User: The target is a carrier domain-containing protein from Actinomycetes.

Target sequence: MTSTTSAIQSGSGAVRDQITERIIGALAQVLKKDAATLAPTTRLFDDLGLDSTTVLELLMRLEEDLEVEFDTEGLEQQHFETVQTLSEYVVDQLAD

Starting nanobody, numbered sequentially along the chain: QVQLQESGGGLVQAGGSLRLSCAASGTIGEINAMGWYRQAPGKERELVASIIRYTLPLYADSVKGRFTISRDNAKNTVYLQMNSLKPEDTAVYYCAVDVRSPYSKGDLLQYWGQGTQVTVSS

Backbone model:
Amino acid sequence: MTSTTSAIQSGSGAVRDQITERIIGALAQVLKKDAATLAPTTRLFDDLGLDSTTVLELLMRLEEDLEVEFDTEGLEQQHFETVQTLSEYVVDQLAD
Amino acid sequence: QVQLQESGGGLVQAGGSLRLSCAASGTIGEINAMGWYRQAPGKERELVASIIRYTLPLYADSVKGRFTISRDNAKNTVYLQMNSLKPEDTAVYYCAVDVRSPYSKGDLLQYWGQGTQVTVSS
């Protein structure tokens, strides 16, 4: 028997968790940090000190990994406040 | 290669305004980011403001609400309007651009201007 249980909310949570892990992985690569030091509540500018180049590198890696092209006209600095806020933005883009 | 020409720096009283310009020229690929960094004596260079992919502005917290970055794509020129200047804004301001590396997928080549001094007196 499979123990797979899918509620609409459970499926949404799983996608969000997967996106969060991919963002953490991309940040770890861009910043050359251990992914274990990063969490959904990590603040990208205040805690990690992202600059223009690292934001651009992060976007490029995420677009490649997820095989999407983000609509940068809807992208705002506040989407990069934390790993979680960026995850929410990415999930919304994929729902299109 | 890319050449960057900055202008607009100078000496100004606190509360005043300055507008920096930086024009990019030369043989370049698509510019993925253009912006400004600054370095005060004894401090590390820090981001001031940048425009990523024509539409995403980023600002340091210390300049939000006072500085506005804009870009003229036809001229490959970025501008930084600096209002309500404070003595702590005193620094050398550097224009920087990021272009895609032709040598490594996913890598960027970054080019820097020579810097322009901004001095804000009290």
């Amino acid at each position: 028997m499979t123990s797979t249980t899918s509620a609409i909310q459970s499926g949404s949570g799983a996608v969000r968790d997967q996106i969060t892990e991919r963002i953490i992985g991309a940040l770890a690569q861009v910043l050359k940090k251990d992914a274990a030091t990063l969490a959904p509540t990590t603040r990208l500018f205040d805690d990690l000190g992202l600059d223009s180049t690292t934001v651009l590198e992060l976007l490029m890696r995420l677009e490649e990994d997820l095989e999407v092209e983000f609509d940068t006209e809807g992208l705002e600095q506040q989407h990069f406040e934390t790993v979680q806020t960026l995850s929410e933005y990415v999930v919304d883009q994929l729902a299109d | 290669q890319v050449q960057l020409q900055e202008s607009g720096g100078g000496l100004v009283q606190a509360g005043g305004s300055l507008r920096l310009s930086c024009a990019a020229s030369g043989t370049i690929g698509e510019i993925n980011a253009m912006g400004w960094y600054r370095q005060a004596p004894g401090k590390e260079r820090e981001l001031v403001a940048s425009i990523i992919r024509y539409t995403l502005p980023l600002y340091a917290d210390s300049v939000k609400g006072r500085f506005t970055i804009s870009r003229d794509n036809a001229k490959n020129t970025v501008y930084l309007q600096m209002n309500s200047l404070k003595p702590e804004d005193t620094a050398v301001y550097y224009c920087a651009v990021d272009v895609r590396s032709p040598y490594s997928k996913g890598d960027l080549l970054q080019y820097w201007g020579q810097g322009t001094q901004v001095t804000v007196s009290s």

Expert: All structures and outcomes here are model predictions, not experimental measurements.

User: The first trial takes the starting nanobody as the template and makes D98->E in CDR3, where D98 hydrogen-bonds to and rests against target T53. Is predicted binding stronger or weaker?

Expert: Much weaker, so the template stands. E98 keeps the charge and the same interactions with target T53, so the contacts don't explain the drop.

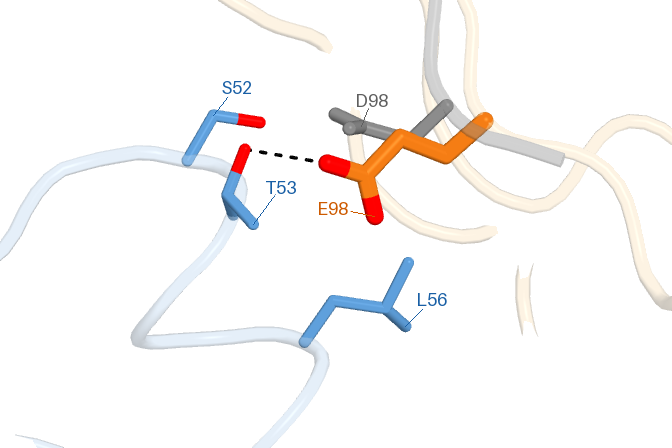
Binder D98->E near target S52, T53 and L56, with the old side chain gray, the new one orange and target residues blue. Only one of the repeated predictions is pictured each time, with dashes for its possible hydrogen bonds; the text follows the consensus of the predictions, so the two can differ.

User: Next come N32->Y in CDR1 and S50->R, L56->F and Y59->R in CDR2. Binder N32 touches target L56, S50 hydrogen-bonds to target S52, binder L56 lies against target L75, E76 and F80, and Y59's backbone bonds to target Q77. What's the predicted effect on binding?

Expert: Negative, and strongly so. The nanobody can no longer be placed reliably on the target. Bulkier side chains may crowd the interface, but no single replacement can be blamed.

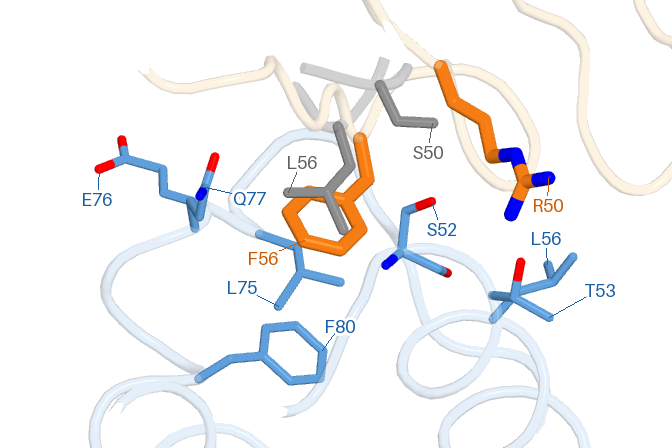
Binder L56->F and S50->R with target S52, T53, L75 and F80.

User: Comment on whether S50->P, replacing the serine that hydrogen-bonds to target S52, favours or disfavours predicted binding.

Expert: It disfavours it. P50 only rests against target S52, although binder D98 gains a hydrogen bond to that serine and contact with target L56. Proline lacks a backbone NH and restricts the chain, which may distort this strand.

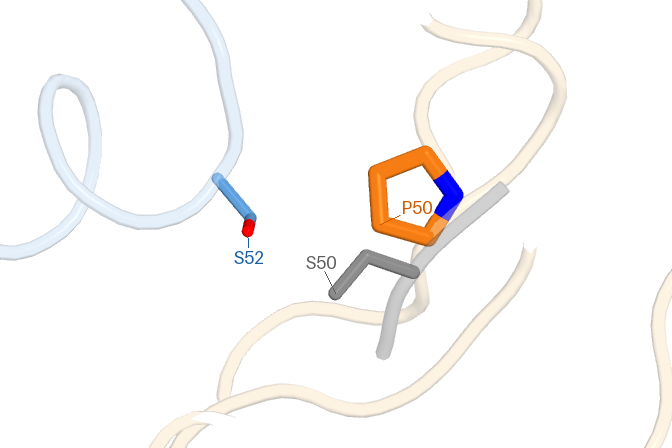
Binder S50->P beside target S52.

User: Binder G106 in CDR3 only grazes target M60. Should I prioritize G106->L?

Expert: Yes, predicted binding rises, and this becomes the template. L106 lies against target M60 and E64. A side chain here probably covers helix surface that glycine leaves open.

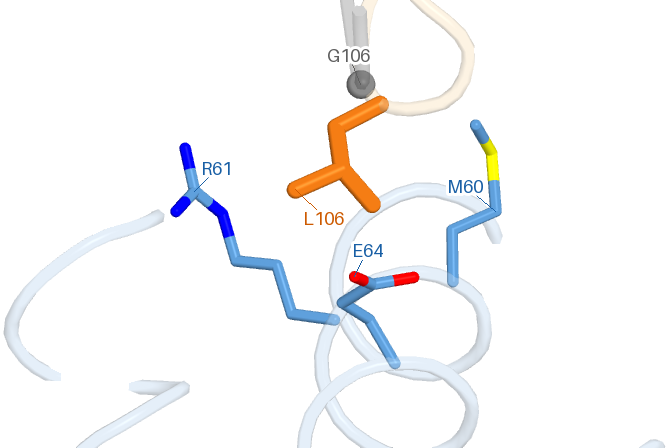
Binder G106->L with target M60, R61 and E64.

User: Now R53->L, T55->W and P57->Q in CDR2, with K105->I in CDR3. R53 touches target L56 and T72 and forms a salt bridge with target E63. T55 hydrogen-bonds to target T72, P57 brushes target Q77, and K105 pairs with target E64. Would you expect a stronger or weaker binder?

Expert: A far weaker one. L53 keeps the packing, W55 leans on target E73, Q57 still brushes target Q77, and I105 grazes target M60, which binder R100 now contacts. The salt bridges and T55's hydrogen bonds are gone. Stripping polar partners from this acidic region probably hurts, though the replacements can't be separated.

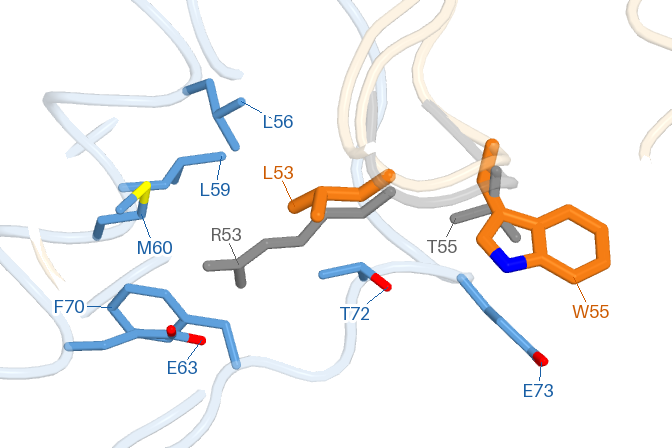
Binder R53->L and T55->W with target L56, E63, T72 and E73.

User: Binder L56 sits against target L75, E76 and F80. How does L56->E affect predicted binding?

Expert: Negatively, by a wide margin. No dependable binding arrangement emerges. Glutamate would put a charge against oily side chains and beside another negative charge, both likely costly.

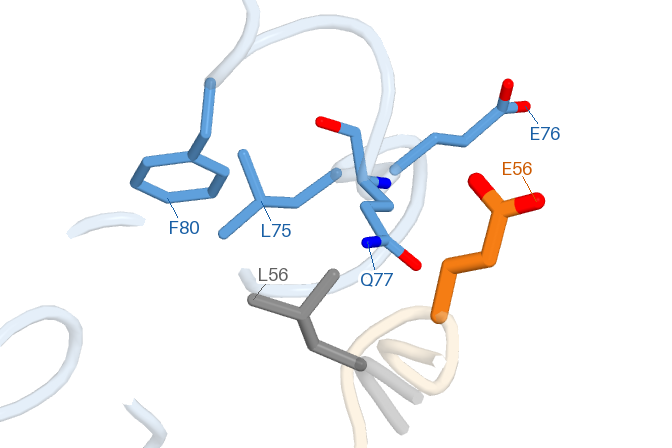
Binder L56->E, overlaid on the template's pose, with target L75, E76 and F80.

User: Does L56->I, at that same contact, favour or disfavour binding in the prediction?

Expert: It disfavours binding. I56 keeps target L75 and E76 and adds T72, but loses F80. Isoleucine branches closer to the backbone than leucine, so shape seems to matter as well as hydrophobicity.

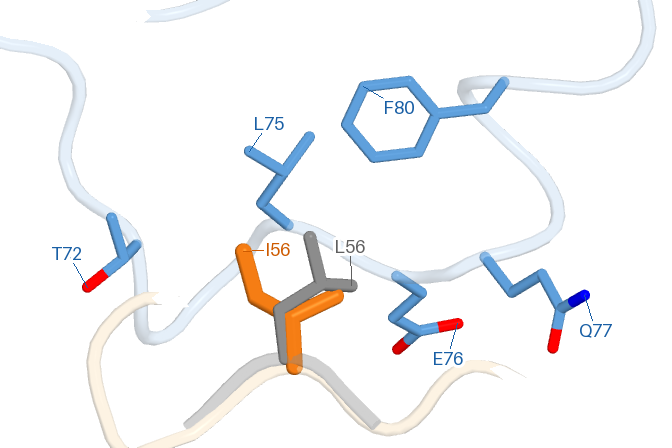
Binder L56->I with target T72, L75, E76 and F80.

User: Should I prioritize R53->N? Binder R53 touches target L56 and T72 and pairs with target E63.

Expert: No, predicted binding falls. N53 retains only target T72. New contacts from binder Y37 and L58 to target S52, and from binder R100 to target M60, don't compensate. Arginine's length and charge probably let it both cover the target's leucine and reach the glutamate.

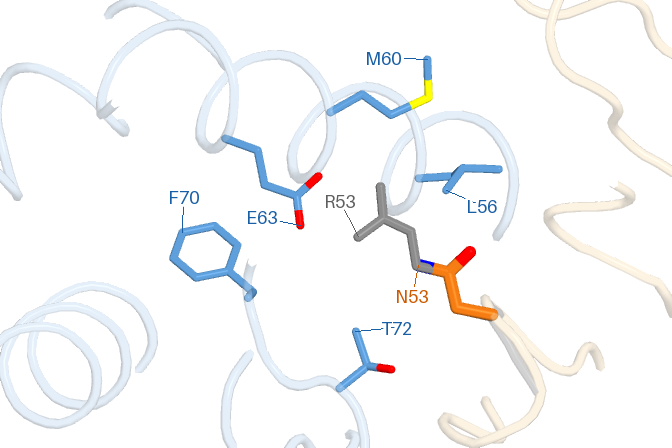
Binder R53->N with target L56, E63 and T72.

User: The next trial pairs I52->V and P57->I in CDR2. I52 contacts target S52 and V55, while P57 hardly reaches target Q77. Is the modelled binder stronger or weaker?

Expert: Stronger, and both replacements enter the template. V52 contacts target S52 and L56, and I57 remains marginal. The smaller valine may seat better against the helix, or removing proline may relax the loop; this trial can't say which.

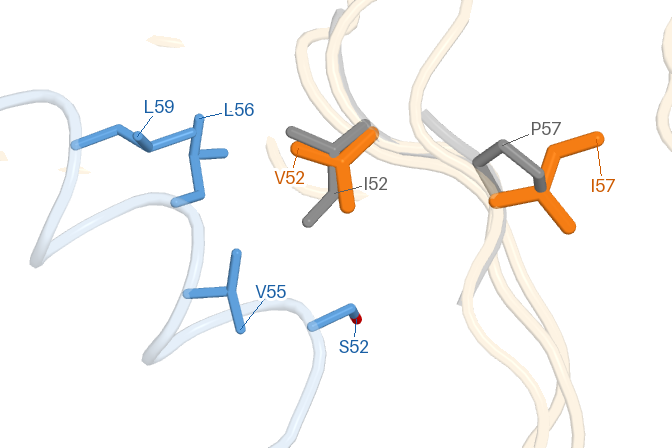
Binder I52->V and P57->I with target S52, V55, L56 and L59.

User: Back at binder L56, against target L75, E76 and F80, what's the predicted effect of L56->P?

Expert: Negative, heavily. The model finds no convincing placement for the nanobody. Proline likely lacks leucine's reach and may also bend CDR2.

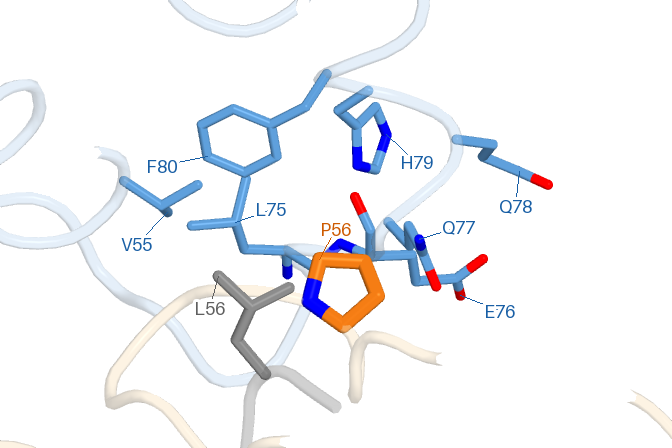
Binder L56->P, overlaid on the template's pose, with target L75, E76, Q77 and F80.

User: Comment on S50->D, L56->F, Y59->F and L108->T together. S50 bonds to target S52, binder L56 meets target L75, E76 and F80, Y59's backbone bonds to target Q77, and L108 in CDR3 covers target L56 and M60. Do they favour predicted binding?

Expert: They greatly disfavour it. Each position keeps its partners, and F56 adds target V55 and Q77. Elsewhere, though, binder L47 loses target D51, binder R53 loses target L56, and binder D98 stops packing against target T53. The nanobody may be nudged out of its fit, with no one replacement clearly responsible.

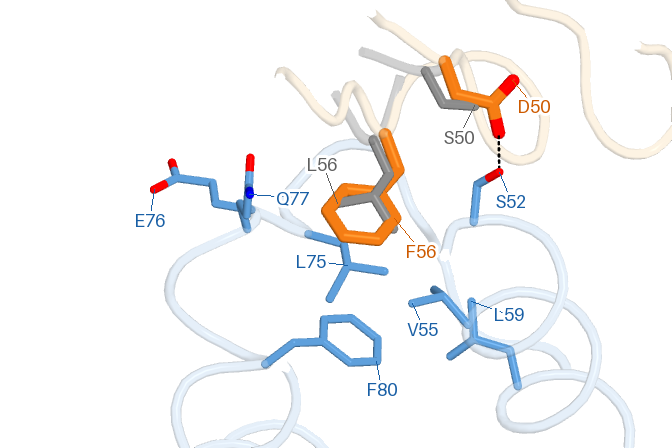
Binder L56->F and S50->D with target S52, V55, L75 and F80.

User: Binder N32 rests on target L56. Is N32->Q worth prioritizing?

Expert: Not particularly; predicted binding is about unchanged, and the template keeps N32. Q32 touches the same leucine, so the longer amide apparently adds little.

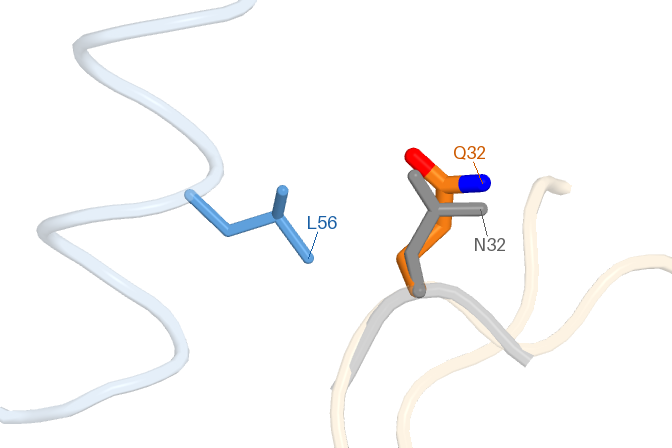
Binder N32->Q beside target L56.

User: Consider N32->L and A33->G in CDR1 with D98->E and Q110->R in CDR3. N32 touches target L56, A33 skims it, and D98 and Q110 hydrogen-bond to target T53. Is predicted binding stronger or weaker?

Expert: Stronger, and all four join the template. L32 lies on target L56, which G33 still skims. E98 bonds to target S52 and to T53's side chain and backbone, and touches target L56. R110 keeps the bond to target T53 and adds a salt bridge with target D51. Binder Y37 also bonds to that aspartate, while binder S50 loses its bond to target S52.

Since D98->E alone is predicted to be harmful, its setting seems to matter. Perhaps G33 makes room or R110 balances its charge, but none can take sole credit.

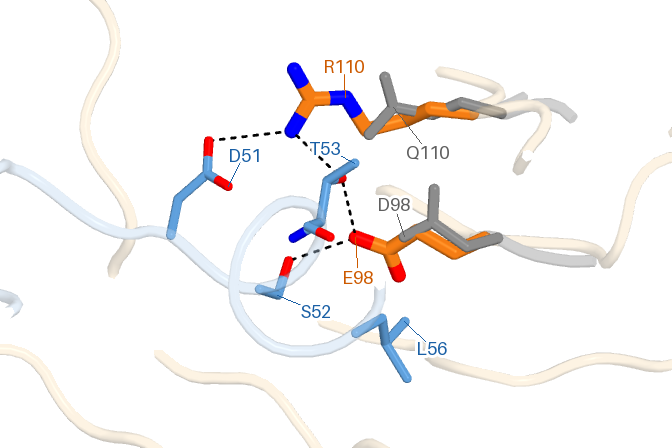
Binder D98->E and Q110->R with target D51, S52, T53 and L56.

User: Binder G33 makes only glancing contact with target L56. What's the predicted effect of G33->T?

Expert: Negative, sharply. T33 presses on target L56, and binder S50 regains its bond to target S52. But binder E98 loses its bonds to target S52 and the T53 backbone, and binder Y37 its bond to target D51. The added bulk probably displaces this network.

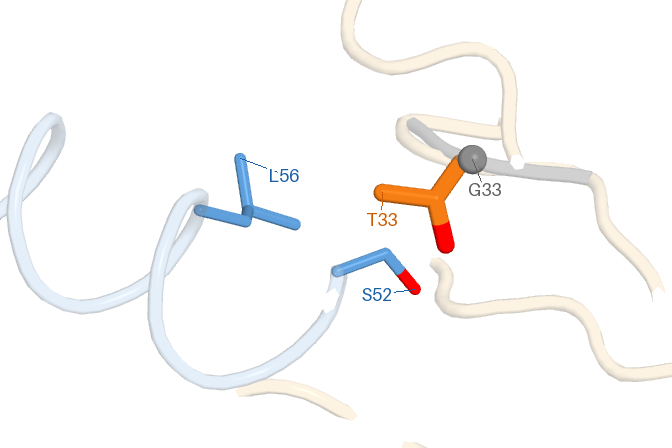
Binder G33->T with target S52 and L56.

User: Binder L106 covers target M60 and E64. Does L106->H favour or disfavour modelled binding?

Expert: Neither, and the template keeps leucine. H106 touches only target E64, and binder K105 loses its salt bridge to that residue. Having a sizeable side chain here may matter more than its being oily, and the bridge looks dispensable.

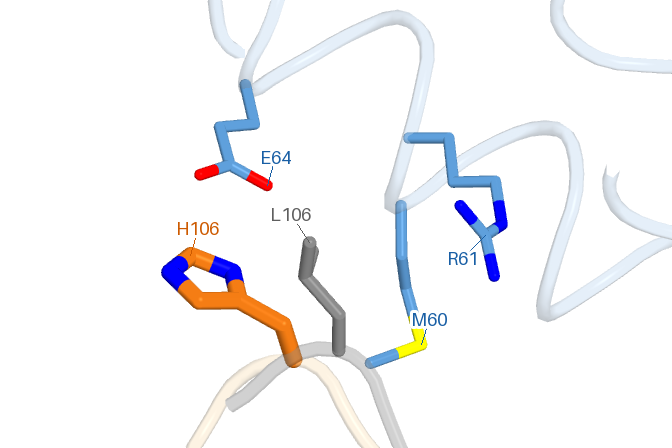
Binder L106->H with target M60, R61 and E64.

User: Should I prioritize Y59->M with R100->S? Y59's backbone bonds to target Q77, and R100 in CDR3 just brushes target M60.

Expert: There's no particular reason to; predicted binding is comparable, and the template stays. M59 keeps the bond, which needs no specific side chain. S100 makes no lasting contact, but there was probably little to lose.

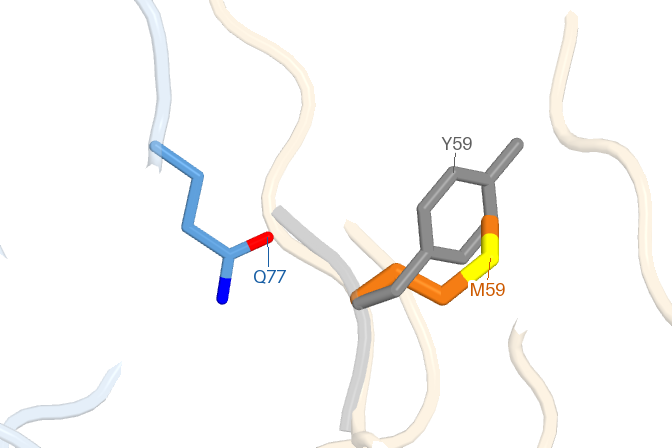
Binder Y59->M beside target Q77.

User: Take T55->S, I57->Q, E98->K and L108->S. T55 bonds to target T72's backbone, I57 skims target Q77, E98 engages target S52, T53 and L56, and L108 covers target L56, E57 and M60. Would you predict a stronger or weaker binder?

Expert: Much weaker, with no reliable docked arrangement. Lysine can't accept hydrogen bonds as glutamate does, and serine offers little of leucine's nonpolar surface. Either could contribute, as could the other replacements.

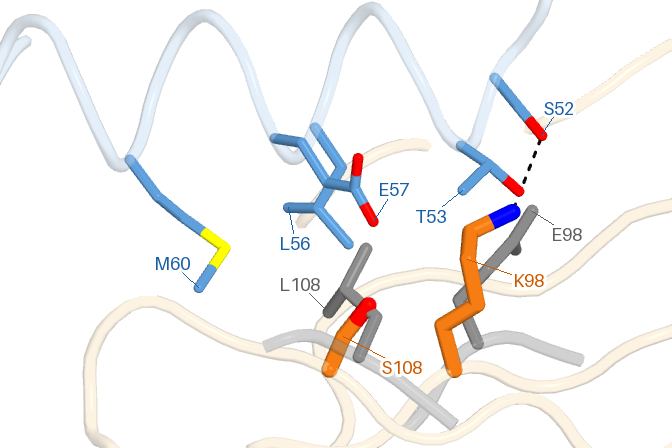
Binder E98->K and L108->S with target S52, T53, L56, E57 and M60.

User: Which design is best overall?

Expert: The template carrying N32->L, A33->G, I52->V, P57->I, D98->E, G106->L and Q110->R. It is predicted to bind far better than the starting nanobody, with a confidently modelled interface.

Its sequence: QVQLQESGGGLVQAGGSLRLSCAASGTIGEILGMGWYRQAPGKERELVASIVRYTLILYADSVKGRFTISRDNAKNTVYLQMNSLKPEDTAVYYCAVEVRSPYSKLDLLRYWGQGTQVTVSS

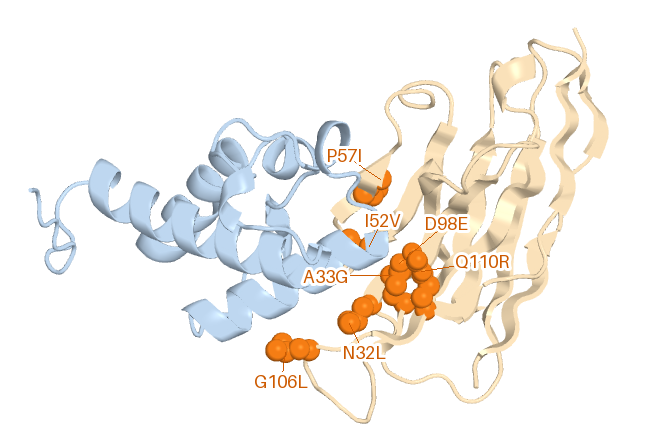
The whole final complex, with the target pale blue, the binder pale orange and side chains that differ from the start as orange spheres.

User: What does this target want from a binder?

Expert: The predictions favour nonpolar cover for target L56 and M60, supplied by binder L32, V52 and L108, plus a sizeable side chain at binder 106, either leucine or histidine. Against target L75 and F80, they prefer leucine at binder 56.

Around that packing, they favour binder R53 reaching target E63, and the best design keeps binder T55 and the backbone at 59 bonded to target T72 and Q77. Target D51, S52 and T53 suit a polar network of binder Y37, E98 and R110, with tiny G33 nearby. Binder 59 and 100 appear tolerant.

The predictions argue against proline at binder 50 or 56, glutamate or isoleucine at 56, asparagine at 53, threonine's bulk at 33, and E98 without its accompanying replacements.